# Reshaping a nanobody against a bacterial nucleotidyl transferase domain

The surface covered by this nanobody consists largely of loops and strands rich in acidic side chains, bordered by helices and small hydrophobic patches. It belongs to the target, a bacterial polymerase nucleotidyl transferase domain-containing protein. All structures and outcomes described here are computed predictions, and none has been checked by experiment.

Target sequence: MRPSEALSMHRARIREIALSHHVSGVRVFGSASRGEDGIDSDLDLLVEPTAQTTLMDIGAIRYELRTLLGIEVDVLTPAGLPLKFRDRVLREAVPL

Starting nanobody: QVQLVESGGGLVQAGGSLRLSCAASGFTISTAWMGWYRQAPGKQRELVAAINTQGIPYYADFVKGRFTISRGNAKNTVYLQMNSLSVEDTAVYYCATKVRRPGRPTSVAYWGQGTQVTVSS

Structure prediction before any mutation:
Amino acid sequence: MRPSEALSMHRARIREIALSHHVSGVRVFGSASRGEDGIDSDLDLLVEPTAQTTLMDIGAIRYELRTLLGIEVDVLTPAGLPLKFRDRVLREAVPL
Amino acid sequence: QVQLVESGGGLVQAGGSLRLSCAASGFTISTAWMGWYRQAPGKQRELVAAINTQGIPYYADFVKGRFTISRGNAKNTVYLQMNSLSVEDTAVYYCATKVRRPGRPTSVAYWGQGTQVTVSS
Repeated sequence: MRPSEALSMHRARIREIALSHHVSGVRVFGSASRGEDGIDSDLDLLVEPTAQTTLMDIGAIRYELRTLLGIEVDVLTPAGLPLKFRDRVLREAVPL
Repeated sequence: QVQLVESGGGLVQAGGSLRLSCAASGFTISTAWMGWYRQAPGKQRELVAAINTQGIPYYADFVKGRFTISRGNAKNTVYLQMNSLSVEDTAVYYCATKVRRPGRPTSVAYWGQGTQVTVSS
């Protein structure tokens, strides 16, 4: 299952899982957001942290979505984005 | 340290079979995404088969039911059973995985060194 297919089929559940872990928003970026993903692509998510967000929350989102979808899932915050990609990712990311 | 070591390649006649193995170390394959790729001379590396984190297989269209990917969890090894081989299957076959590393924001891809498969007519 391609990440873009996973988003099409499970959007509400993906959003629900992410928001259950102390984040205030979730966006998609990368190849899935551009429709350029293949079967070997990751699902790239950008989450908005709150004052309560910990690394355990980020890890839980990643683990639960990997389990649900059967694909690799990357979960990043704006501060965790590599600097050379940060502006592009923030511009391209799309809300779930 | 993540390592992937492919074996089981060799010379085989068209219509024959080979079983490739990919021994993994430094991580547990039971919930990992694992893939087999191939690269023929002068061509780009292409995905042949994968087994996802739920254990569900994927096969490229050119496989046409001839190959089977599987896990041997007790040996931490992924396999590719290749049947009804043709000359067009001649390539170096690579095993690949994606592993979450501490201190990295995304999973990192790891590749084996490859094993040669040569199909003679």

Numbering runs sequentially along each chain and follows no antibody scheme. Initially, binder Trp33, Tyr37 and Lys98 gather around target Asp40, while binder Leu47 and Tyr58 rest against target Ile39. Of the nanobody's complementarity-determining regions (CDRs), CDR2 meets the turn at target Gly70, and CDR3 extends to target Asp74, Leu76 and Pro82. Each trial modifies the parent sequence, meaning the best design so far, and is compared with it.

## Trial 1

Predicted binding of the target after Gln54Leu in CDR2 and Ala109Arg in CDR3 improves. Leu54 gives up the glutamine's hydrogen bonds to the backbone of target Thr67 and Leu68 but stays against target Gly70. Where alanine had no stable contact, Arg109 forms a salt bridge with target Asp40 and hydrogen-bonds to its backbone. The added charge pairing is a plausible cause, although neither substitution is tested alone. Both are carried forward.

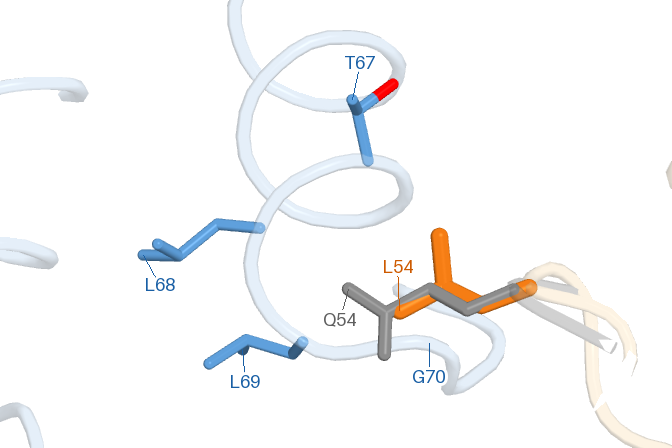
Gln54Leu beside target Thr67, Leu68 and Gly70, with the old side chain gray, the new one orange and target residues blue. Throughout, dashed lines are the polar contacts of just the one model drawn; the discussion ignores those that don't recur across predictions.

## Trial 2

According to the prediction, the variant with Tyr58Asn in CDR2 and Pro105Tyr and Thr106Lys in CDR3 binds far worse than the parent sequence. The original residues lie against target Ile39, Leu76 with Pro82, and Asp74, respectively. The variant cannot be placed reliably on the target, so its contacts are unknown, and no single substitution can be blamed.

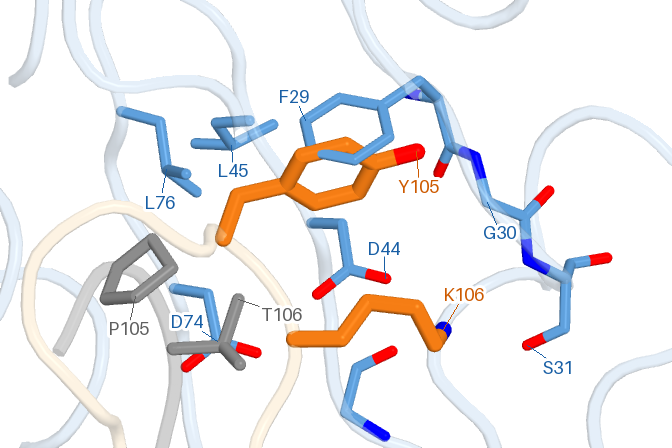
Pro105Tyr and Thr106Lys, laid onto the parent's pose near target Phe29, Asp44, Asp74 and Leu76.

## Trial 3

If Lys98Arg is engineered into CDR3, the target is expected to find the binder a much looser partner. Lys98 forms a salt bridge with target Asp42, hydrogen-bonds to the backbone of target Asp40 and touches target Glu72. Arginine keeps the charge yet yields no dependable pose, suggesting that its broader tip fits poorly in this setting.

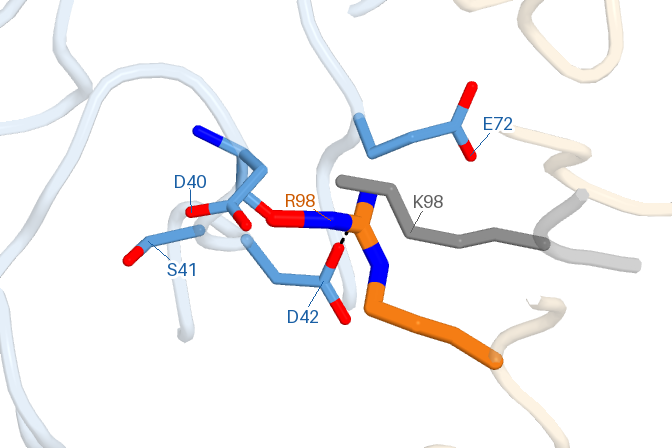
Lys98Arg among target Asp40, Asp42 and Glu72.

## Trial 4

Introducing Thr53Ser into CDR2 raises the binder's predicted affinity. Threonine leans on target Arg66 and Gly70 and hydrogen-bonds to the latter's backbone, whereas serine hydrogen-bonds to target Arg66 and Glu72. The pose shifts: binder Leu54 moves from target Gly70 to Tyr63 and Arg66, binder Pro105 reaches target Phe85, and binder Thr31 and Asn52 lose contacts. Removing a methyl group may let the loop settle against better polar partners. Ser53 joins the parent sequence.

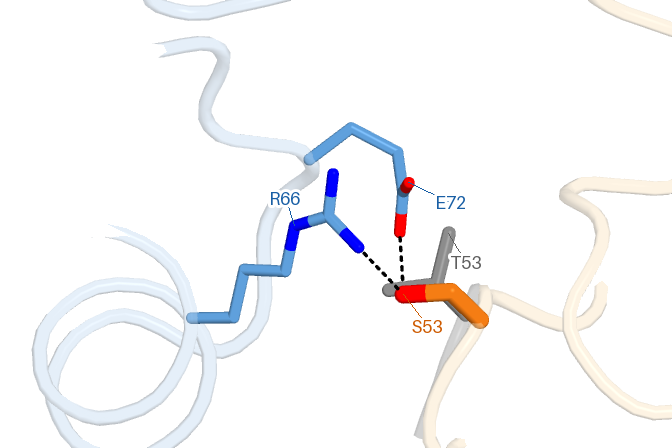
Thr53Ser with target Arg66 and Glu72, the old binder laid onto the new pose.

## Trial 5

Modelled binding after Tyr58Ser in CDR2 deteriorates sharply. The tyrosine ring covers target Ile39, while serine makes no lasting contact. Binder Trp33 also parts from target Asp40, and new contacts by binder Leu47 and Ile56 do not compensate. Serine is probably too small to shield the hydrophobic side chain of target Ile39.

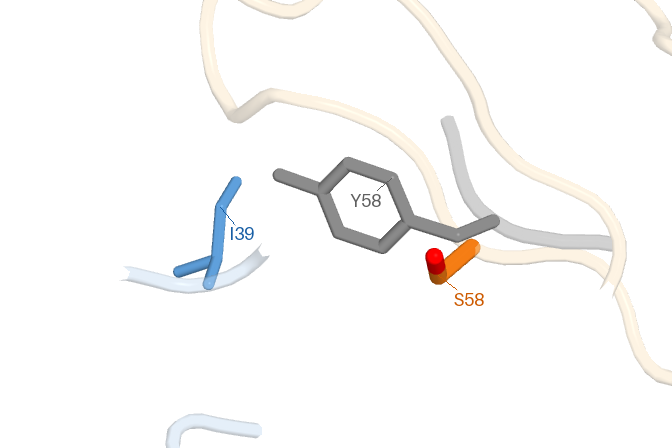
Tyr58Ser beside target Ile39.

## Trial 6

The variant combining Tyr58Phe with the CDR3 substitutions Arg104Ser and Arg109Ala is predicted to bind far worse than the parent sequence. No reliable complex emerges. Phenylalanine retains the ring that meets target Ile39, and Arg104 only grazes target Pro82 and Phe85, but alanine cannot reproduce the salt bridge from Arg109 to target Asp40. That loss is a likely contributor, though it is not isolated.

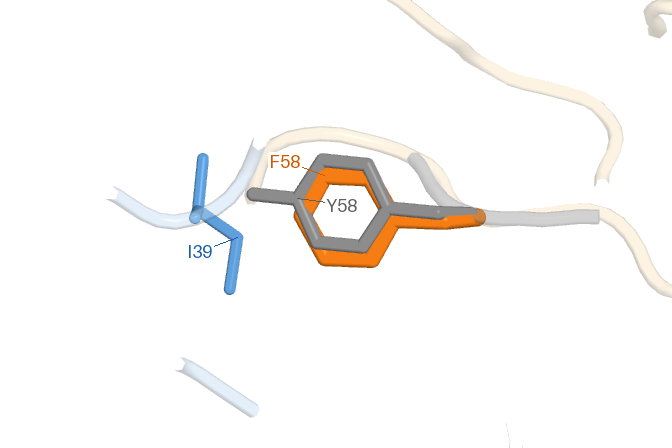
Tyr58Phe, laid onto the parent's pose beside target Ile39.

## Trial 7

If Lys98Arg is made in the parent sequence that now carries Ser53, the target is predicted to find it a looser partner. Lysine and arginine both form a salt bridge with target Asp42 and hydrogen-bond to the backbone of target Asp40. The contacts therefore do not explain the decline, and lysine stays.

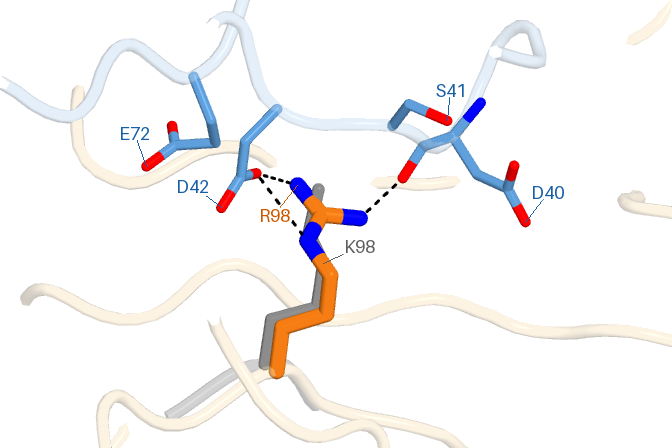
Lys98Arg near target Asp40, Ser41, Asp42 and Glu72.

## Trial 8

Introducing Ile56Lys into CDR2 raises the computed affinity. Both side chains merely brush target Gly70, so direct contacts offer no explanation. An extra positive charge may suit this acidic surface from a distance. Lys56 is carried forward.

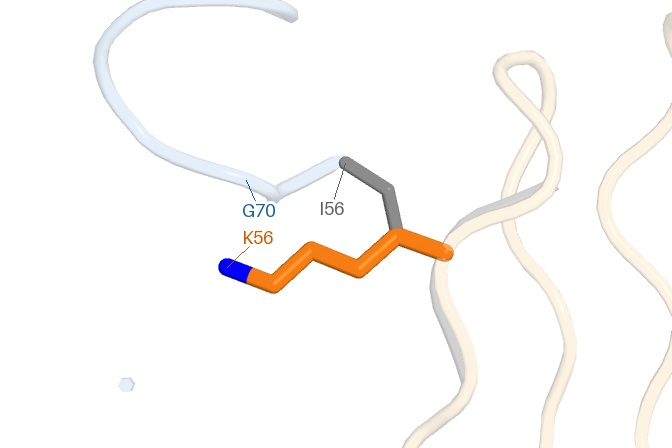
Ile56Lys next to target Gly70.

## Trial 9

Predicted binding after Trp33Ile in CDR1 deteriorates greatly. Tryptophan spans target Asp40 and Glu72, while isoleucine reaches only Asp40. The binder shifts, and its Lys98 loses the hydrogen bond to the target Asp40 backbone and its close fit against target Asp42. The large ring may help hold the arrangement that Lys98 needs.

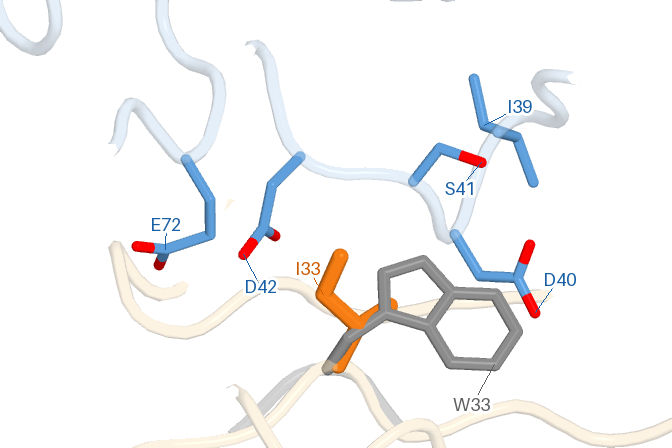
Trp33Ile with target Ile39, Asp40 and Glu72, the old binder laid onto the new pose.

## Trial 10

According to the prediction, the Lys98Arg variant, now with Lys56 present, binds far worse than the parent sequence. Arginine again reproduces the lysine's contacts with target Asp42 and the Asp40 backbone, leaving the penalty unexplained. Matching charge and partners evidently does not make two side chains interchangeable.

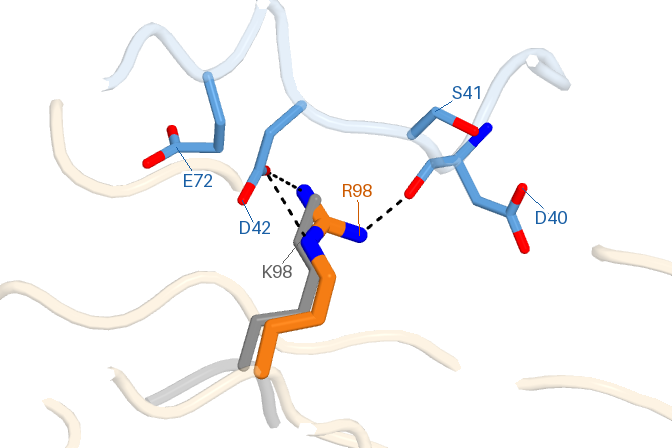
Lys98Arg alongside target Asp40, Asp42 and Glu72.

## Trial 11

If Lys98Leu is engineered into CDR3, the target is expected to find a far looser partner. The variant has no trustworthy placement. Leucine can supply neither the salt bridge to target Asp42 nor the hydrogen bond to the target Asp40 backbone, and probably leaves these polar groups unsatisfied.

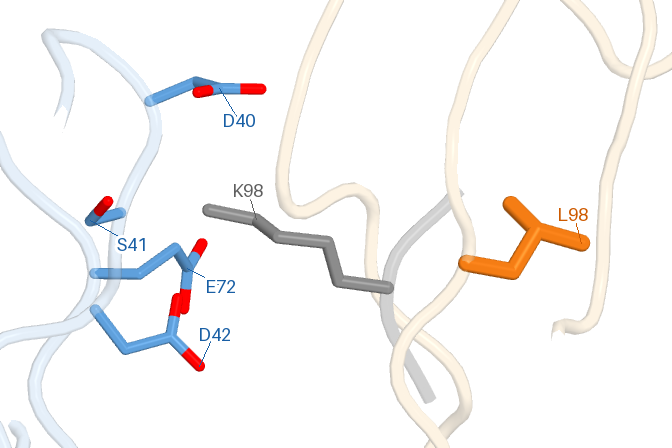
Lys98Leu among target Asp40, Asp42 and Glu72.

## Trial 12

Introducing Lys98Tyr, Arg100Lys and Gly103Leu into CDR3 greatly lowers predicted affinity. In the parent sequence, Lys98 pairs with target Asp42, Arg100 rests on target Leu76, and Gly103 skims target Pro82 and Phe85. The variant's pose is uncertain. Losing the charge at position 98 echoes trial 11, but either accompanying substitution could contribute.

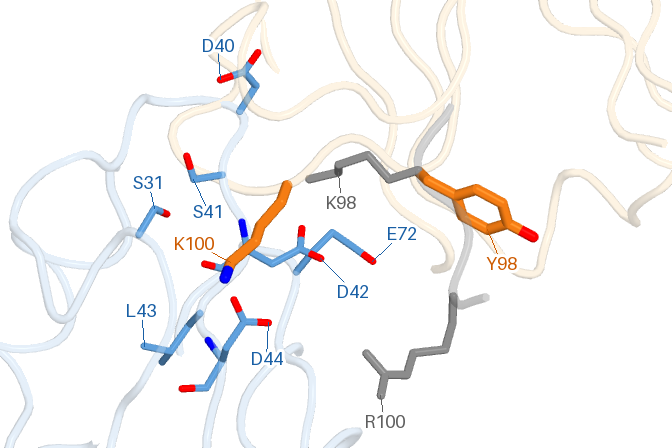
Lys98Tyr and Arg100Lys, laid onto the parent's pose near target Asp40, Asp42, Asp44 and Glu72.

## Trial 13

Modelled binding after Trp33Ile in CDR1, Pro57Ile in CDR2 and Lys98Arg in CDR3 improves. Ile33 keeps the contact with target Asp40 but not Glu72, and the salt bridge from position 98 moves from target Asp42 to Asp40. Position 57 has no stable contact before or after. Binder Leu47, Lys56 and Arg100 gain contacts with target Ile39, Gly70 and Asp74, respectively, while binder Ser107 and Arg109 lose hydrogen bonds.

Trp33Ile and Lys98Arg each fare far worse alone in this same parent sequence. The smaller residue at 33 may make room for arginine to turn toward target Asp40, although an effect of Pro57Ile on loop shape cannot be excluded. All three are carried forward.

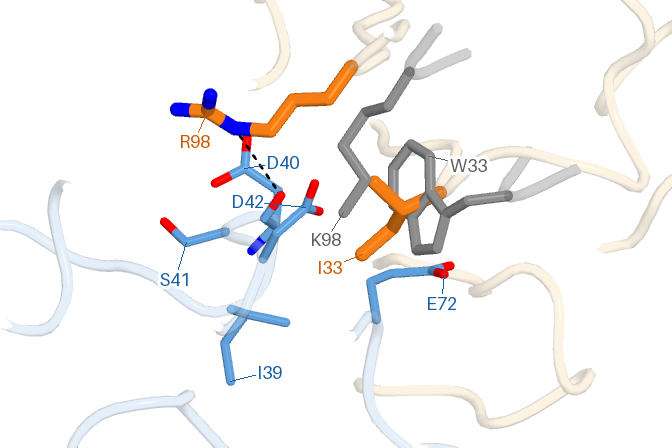
Lys98Arg and Trp33Ile with target Ile39, Asp40, Asp42 and Glu72.

## Trial 14

The variant with Leu54Phe in CDR2 and Gly103Tyr in CDR3 is predicted to bind far worse than the parent sequence. Leu54 fits against target Arg66 and Gly70, and Gly103 lies at the fringe of target Pro82 and Phe85. With both rings added, no convincing pose is found. Crowding at either site, or loss of glycine's flexibility, could be responsible.

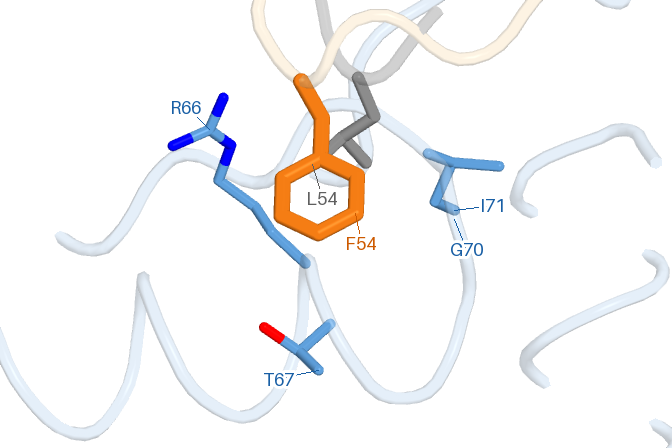
Leu54Phe beside target Arg66, Thr67, Gly70 and Ile71.

## Trial 15

If Ile33Trp in CDR1 and Arg104Tyr in CDR3 are engineered together, the target is expected to find a much looser partner. Tryptophan regains target Glu72, but the salt bridge from binder Arg98 switches from target Asp40 to Asp42, its partner in trials 7 and 10. This supports coupling between positions 33 and 98. However, Tyr104 only grazes target Pro82 and Phe85, whereas Arg104 rests on Phe85, so both substitutions may matter.

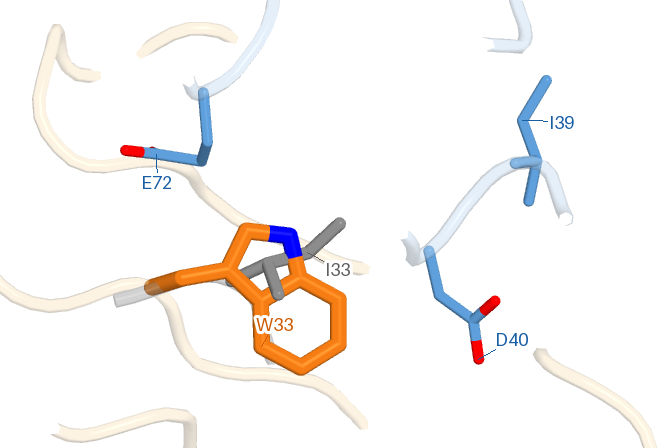
Ile33Trp near target Ile39, Asp40 and Glu72.

## Trial 16

Introducing Arg98Ser and Gly103Leu into CDR3 sharply lowers computed affinity, and the complex cannot be modelled with confidence. Short, neutral serine cannot replace the arginine's salt bridge to target Asp40, while leucine adds bulk where glycine scarcely meets target Pro82 and Phe85. Either could account for the decline, and neither is kept.

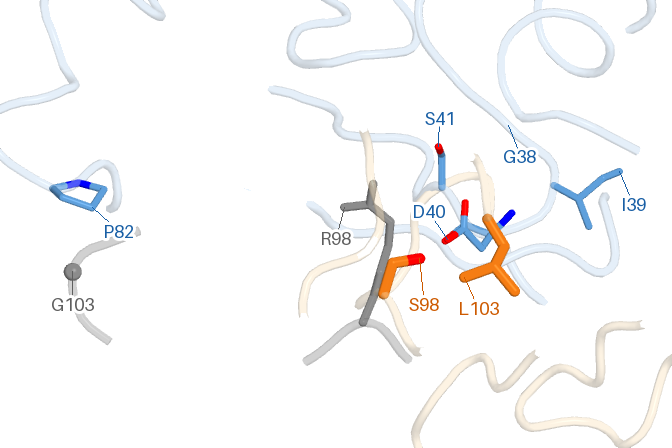
Arg98Ser and Gly103Leu, laid onto the parent's pose near target Ile39, Asp40 and Pro82.

## The final design and what the target favors

The best design overall comes from trial 13 and is predicted to bind far better than the starting nanobody, with a confidently modelled interface. It carries Trp33Ile, Thr53Ser, Gln54Leu, Ile56Lys, Pro57Ile, Lys98Arg and Ala109Arg.

Final sequence: QVQLVESGGGLVQAGGSLRLSCAASGFTISTAIMGWYRQAPGKQRELVAAINSLGKIYYADFVKGRFTISRGNAKNTVYLQMNSLSVEDTAVYYCATRVRRPGRPTSVRYWGQGTQVTVSS

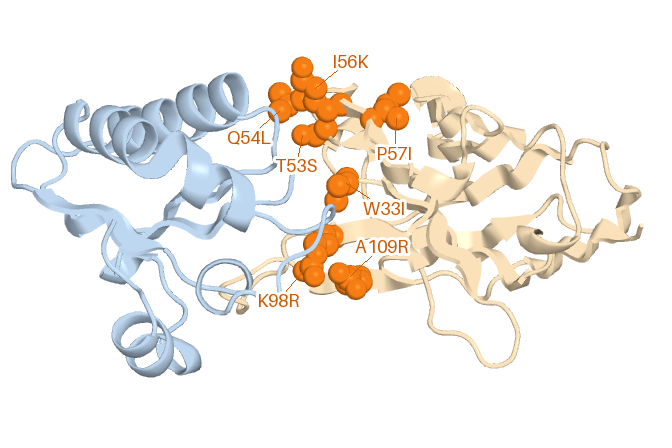
The final complex, with the target pale blue, the binder pale orange and side chains that differ from the start as orange spheres.

The predictions favor positive charge facing the acidic loop at target Asp40 and Asp42, supplied by binder positions 98 and 109 and supported by a hydrogen bond from framework Tyr37. The preferred residue at 98 depends on context: lysine with Trp33, or arginine with Ile33 and Ile57.

In CDR2, they favor a small hydroxyl side chain at 53 for target Arg66 and Glu72, lysine at 56, and tyrosine at 58 over target Ile39, with leucine accommodated at 54. CDR3 completes the modelled interface, although its other residues are not tested singly: Arg100 pairs with target Asp74, Arg104 and Pro105 cover the hydrophobic patch around target Phe85, Thr106 meets target Phe29 and Asp44, and Ser107 hydrogen-bonds to target Asp42.

The predictions disfavor an uncharged residue at binder position 98, a small polar residue at 58, and changing 33 or 98 in isolation. Bulky residues at 103 also warrant caution, though they appear only alongside other substitutions.